Minibinder variants against a bacterial DUF1214 domain-containing protein

The target was a bacterial DUF1214 domain-containing protein.

Target sequence: MEALVVEVRPPACDYWMFALHNHWLESLDYRFRKIHVNKHTAAYRPDGTVQIVVAARDPGLPNWLDPCGHRSGTMCLRWIRAKTHPDPVTRVVKLTYRGAPLKDIE

Starting binder sequence: GKRYYYDSQFIQARLLLEPGEDPDEAEAAFLAEFLAFLAAQGLPGVPIEIKRDPNGISLIVRVPFLIVEDDDDN

The predicted pose of the binder on its target:
Amino acid sequence: MEALVVEVRPPACDYWMFALHNHWLESLDYRFRKIHVNKHTAAYRPDGTVQIVVAARDPGLPNWLDPCGHRSGTMCLRWIRAKTHPDPVTRVVKLTYRGAPLKDIE
Amino acid sequence: GKRYYYDSQFIQARLLLEPGEDPDEAEAAFLAEFLAFLAAQGLPGVPIEIKRDPNGISLIVRVPFLIVEDDDDN
């Protein structure tokens, strides 16, 4: 299974959010799918970083987002009232089913 | 008094390439759609970073907004 791994260190800010949209902002079905994470819902690493994993199947990671089967899509990271605007670091990885939840992707 | 801070938006649009698809044609079409989307958002002419990898094409923009806020909350 391929996954998009997104990593960032959120700065001091009033709010931040990371959301998936289908092609050009048509809403995904947010009631039944995990399509966003924000300052208050994210699982943070002890060093203050956040790893978000976008994958078609739940990898057992705390910040999993479901791309809902689309071949194209947009991810949007917003920083609200922040003094810095760090770019997320992104990479495509292959995930192998392991039978147990992962803690982190290296 | 006035306060200065920023909202910002990092947008990454990604297209997964199909096997046998011409990546140059796919990129051109995807970019044309993305430019139309940006124009509709009031962002014509923003710099776009284009990245390819074996599986897809990514289009990236960064939209910082300087915000001036009055201390009087009216």

All structures here were modeled, and every effect on binding is a prediction drawn from them, not a measurement.

The first variant combined D to K at position 7, I to Q at 11 and A to I at 13, and was predicted to weaken affinity. Binder D7 had lain against target I80 and hydrogen-bonded to the backbone of R81, while binder I11 and A13 only grazed the target. The variant could not be placed reliably. Lysine near target R81 may have been unfavorable, but no substitution was tested alone. The starting binder remained the working design.

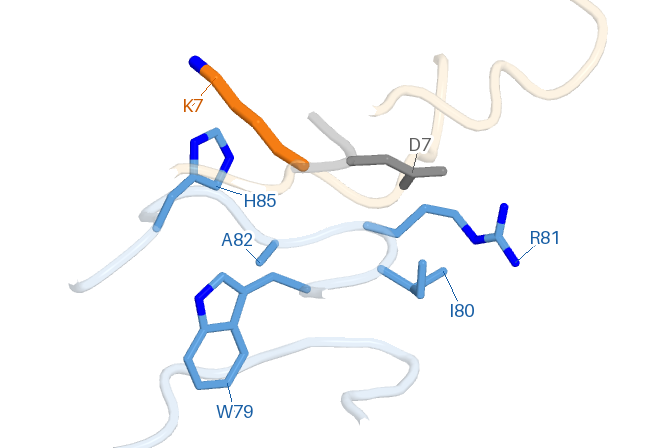
D to K at position 7, overlaid on the earlier pose near target I80 and R81, with the old side chain gray, the new one orange and target residues blue. These views use one predicted model apiece and draw its polar contacts as dashes; the text follows the consensus of the predictions, so the two can differ.

D to Y at position 7 with Q to N at 12 yielded a binder expected to grip more firmly, and it became the working design. Binder Y7 kept the I80 contact but lost the bond to target R81. The shorter N12 still paired backbones with target M75, and binder R14 gained contact with target L4. Either substitution could have supplied the benefit.

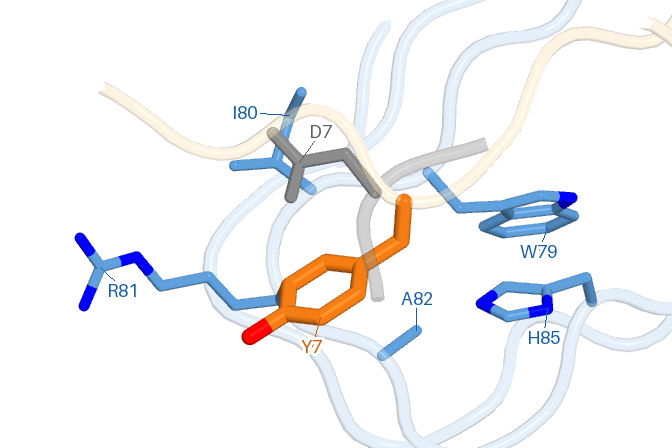
D to Y at position 7, with target W79, I80 and R81.

Modeling suggested that S to D at position 8, N to R at 12 and E to D at 18 greatly hindered recognition, and they were dropped. Binder S8 and N12 had paired backbones with target W79 and M75, and binder E18 had formed a salt bridge with target R71. No dependable pose emerged. Putting charges into a closely paired strand may have disrupted it.

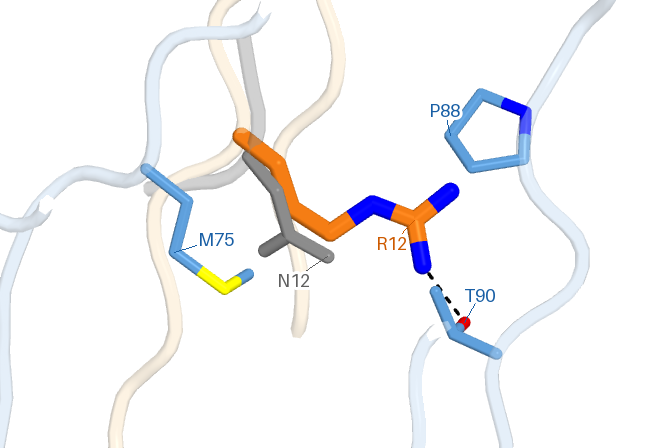
N to R at position 12, with target M75, P88 and T90.

The variant with F to A at position 34 seemed, in the model, to bind less strongly than the working design and was set aside. F34, on the binder's helix, had rested against target W24, and the alanine version found no convincing placement. Removing the ring probably cost hydrophobic contact, support for the binder's fold, or both.

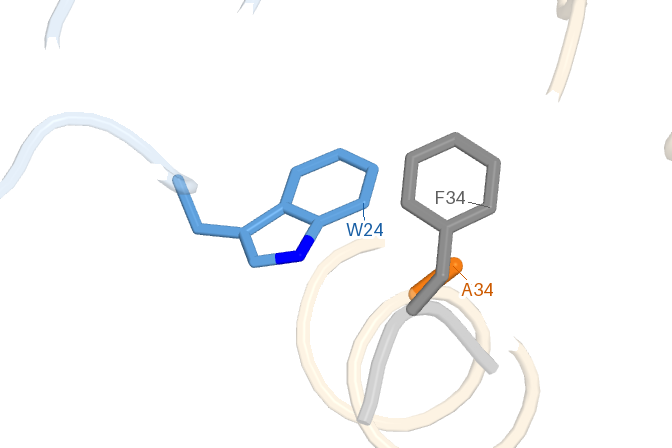
F to A at position 34, with target W24.

R to K at position 14 lowered predicted affinity and was not kept. Binder R14 had paired backbones with target G73 and touched L4, whereas the lysine variant's pose was uncertain. Since the charge was unchanged, arginine's longer reach or flat guanidinium group probably mattered.

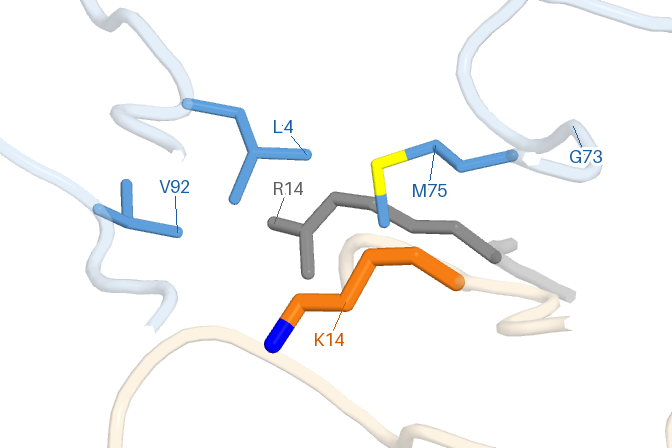
R to K at position 14, with target L4, G73 and M75.

E to D at position 21 gave a binder computed to hold on about as firmly as the working design, which stayed unchanged. Both acids formed a salt bridge from the binder's loop to target R71, so the loop apparently accommodated the shorter side chain.

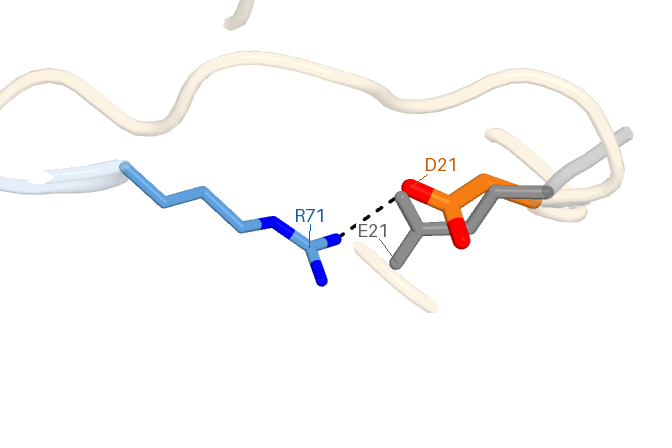
E to D at position 21, with target R71.

The model indicated that L to I at position 15, E to A at 21 and K to N at 51 severely impaired recognition, and none was retained. Binder L15 had leaned on target R71, binder E21 had paired with its charge, and binder K51 had no stable contact. The complex could not be modeled with confidence, plausibly because two contacts with R71 were disturbed at once.

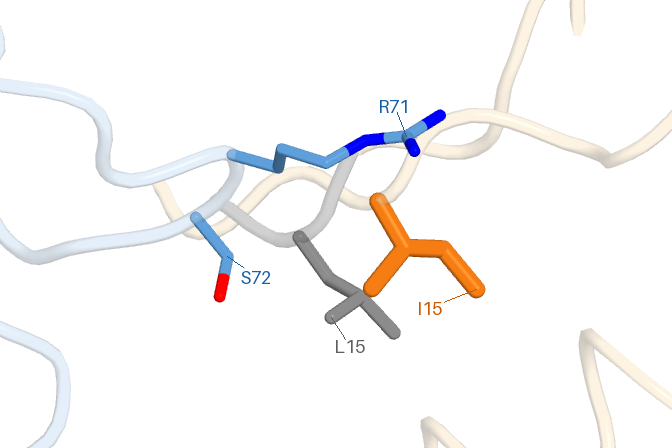
L to I at position 15, with target R71 and S72.

With A to K at position 13, the modeled binder appeared to bind more strongly and became the working design. Like alanine, K13 only brushed target G73 and T74. Elsewhere, binder Y7 gained a hydrogen bond to target R78, and binder S8 settled against target W79. The benefit may have been indirect, as lysine's own contacts did not explain it.

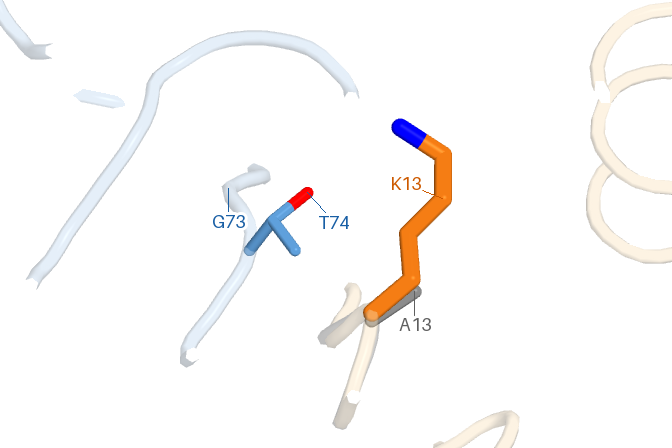
A to K at position 13, with target G73 and T74.

Y to I at position 6, F to I at 10, E to R at 18 and R to E at 62 sharply weakened predicted affinity and were discarded. Binder Y6 had lain against target H85, F10 against target L77, D87 and P88, and E18 against target R71. Binder R62 had formed a salt bridge with target D87. No credible pose remained. Losing two aromatic rings and placing an acid beside D87 were plausible but inseparable causes.

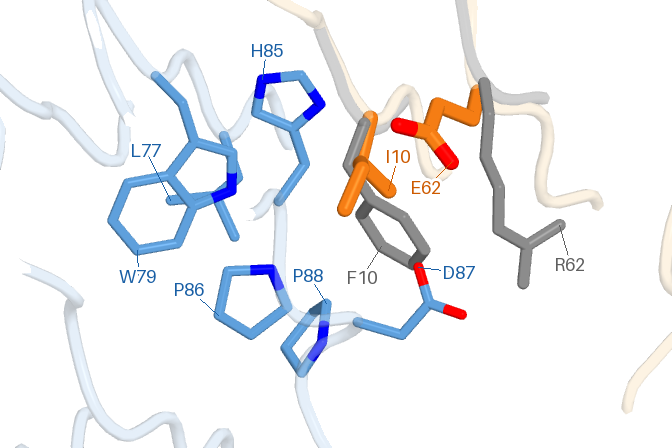
F to I at position 10 and R to E at 62, with target L77, D87 and P88.

Y to D at position 7, E to R at 18, A to E at 29 and P to K at 64 produced a firmer predicted grip, and all were carried forward. Binder D7 gave up tyrosine's contacts with target R78 but regained the bond to the R81 backbone, and binder Y6 paired with target A82. Binder K64 newly reached target H85, while binder E29 made no lasting contact. These gains apparently outweighed several lost contacts and the like charge that binder R18 brought near target R71.

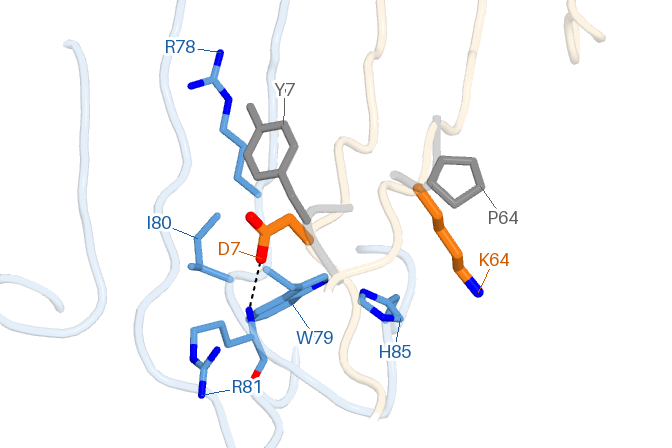
Y to D at position 7 and P to K at 64, with target R78, I80, R81 and H85.

Our model suggested that F to L at position 30 enhanced recognition, and it joined the working design. Binder F30 had by then only skimmed target H23 and S72, and L30 made no steady contact. Binder L15 gained contact with target S72, while binder F37 left target W24. The smaller side chain may have let the helix and strand settle differently.

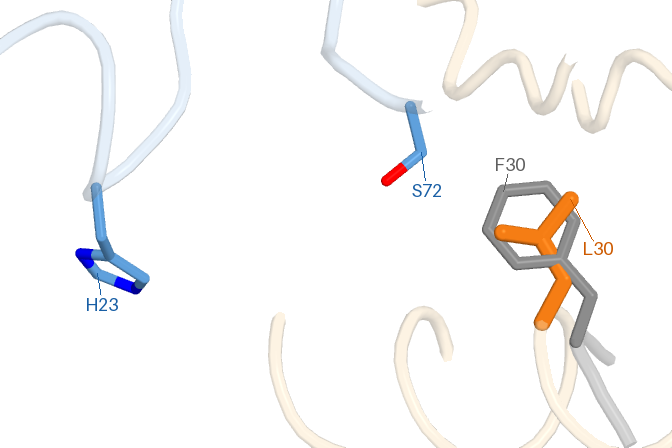
F to L at position 30, with target H23 and S72.

The variant with L to Y at position 17 and I to K at 67 was predicted to bind less strongly and was left behind. Binder L17 and I67 had lightly touched target R71 and R81, respectively, and neither replacement held a contact. Binder D53 and P54 also came away from target V92, hinting at a wider shift.

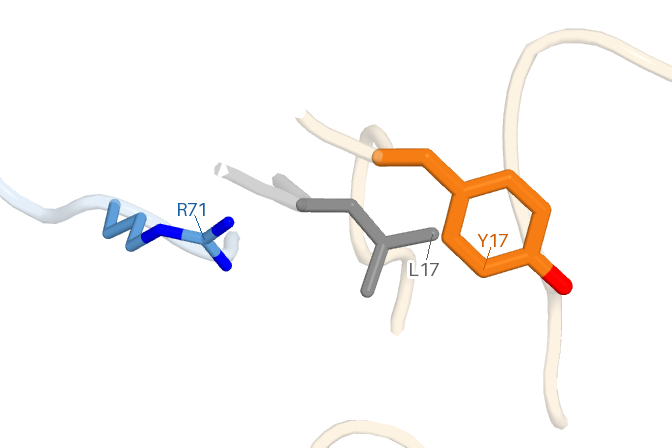
L to Y at position 17, with target R71.

Q to R at position 41, V to A at 61 and F to V at 65 improved computed affinity and entered the working design. Binder R41 just reached target H21, where glutamine had no stable contact, and positions 61 and 65 stayed off the interface. Binder F37 now rested on target H21 and T74, although some contacts with target I80, M75 and V92 disappeared. Smaller side chains may have let the helix reposition, but no single substitution could be credited.

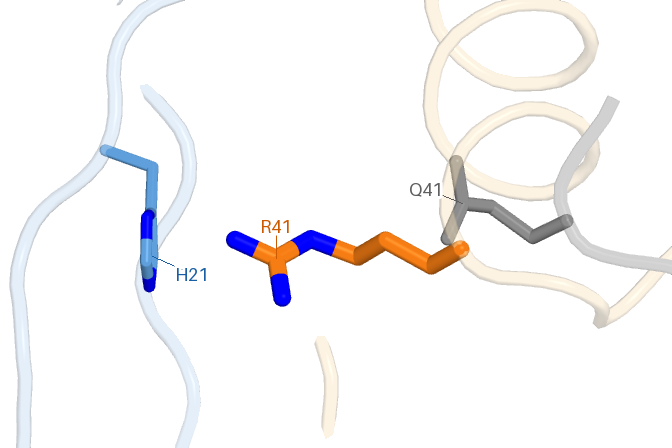
Q to R at position 41, with target H21.

D to F at position 7 with Q to T at 9 yielded a binder expected to grip far less firmly, so neither was kept. Binder F7 touched target I80 but could not make aspartate's bond to the R81 backbone. T9 scarcely reached target C76 and R78, which Q9 had covered. Binder Y5 and Y6 lost contacts with target K83 and A82, suggesting that this end of the strand loosened despite new packing at binder S8 and F10.

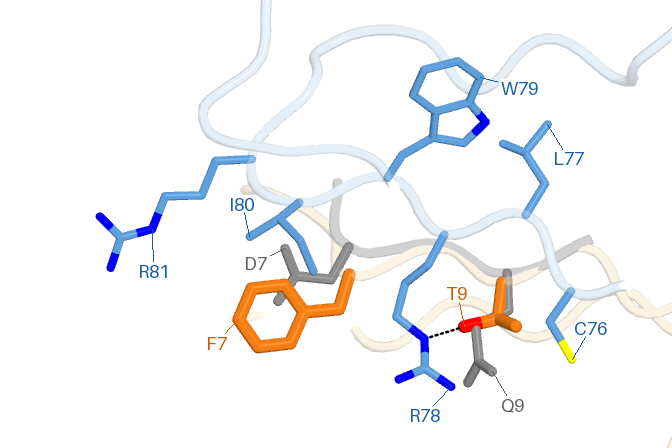
Q to T at position 9 and D to F at 7, with target C76, R78, I80 and R81.

Modeling indicated that D to Y at position 7, S to D at 8, R to Q at 41 and K to R at 64 greatly hindered recognition, and the working design stood. Binder Y7 lay on target R78 and I80, binder D8 still paired with target W79, and binder R64 hydrogen-bonded to target H85. However, Q41 lost the touch on target H21, Y7 lacked the R81 bond, and binder Y5 and Y6 lost contacts with target R81, A82 and K83. The strand's end probably frayed, though tyrosine at 7 had appeared in an earlier improvement and could not be blamed alone.

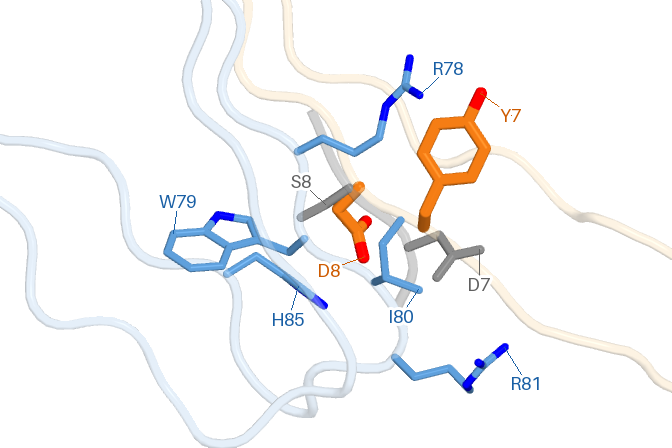
S to D at position 8 and D to Y at 7, with target R78, W79, I80 and H85.

The variant with E to A at position 25 was predicted to bind about as strongly as the working design and was not adopted. Neither side chain at this binder helix position steadily touched the target.

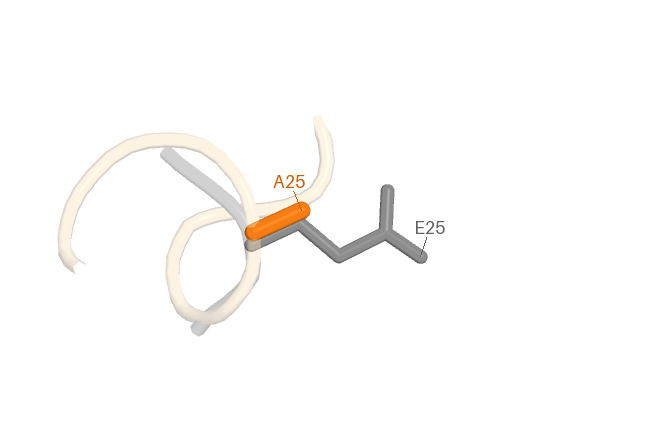
E to A at position 25, with no target residue close enough to draw.

The best design overall carried N12, K13, R18, E29, L30, R41, A61, K64 and V65, with position 7 back at its original D. It was predicted to bind far better than the starting binder, with a confidently modeled interface.

Final binder sequence: GKRYYYDSQFINKRLLLRPGEDPDEAEAELLAEFLAFLAARGLPGVPIEIKRDPNGISLIARVKVLIVEDDDDN

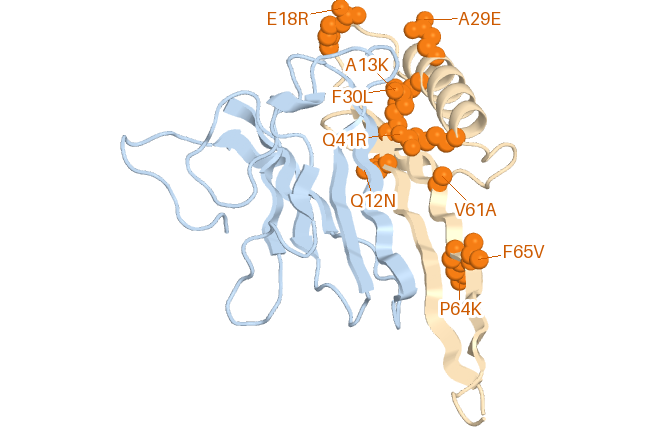
The final complex, with the target pale blue, the binder pale orange and side chains that differ from the start as orange spheres.

Overall, the predictions favored a binder strand, from positions 6 to 16, hydrogen-bonded along target R71 to A82. Its preferred side chains were aromatics at 5, 6 and 10, aspartate at 7 in the later designs, serine at 8, glutamine at 9, a neutral amide at 12, lysine at 13, arginine at 14 and leucine at 15. Around it, they favored binder acids at 21 and 69 facing target R71 and R81, arginine at 62 facing target D87, and lysine at 64 beside target H85. The binder's helix did best with phenylalanine retained at 34 and 37 and leucine at 30. The clearest substitutions to avoid were alanine at 34 and lysine at 14. Aspartate at 8, threonine at 9, isoleucine at 6 or 10 and loss of the salt bridges at 21 or 62 also looked unfavorable, though these were only tested in combinations.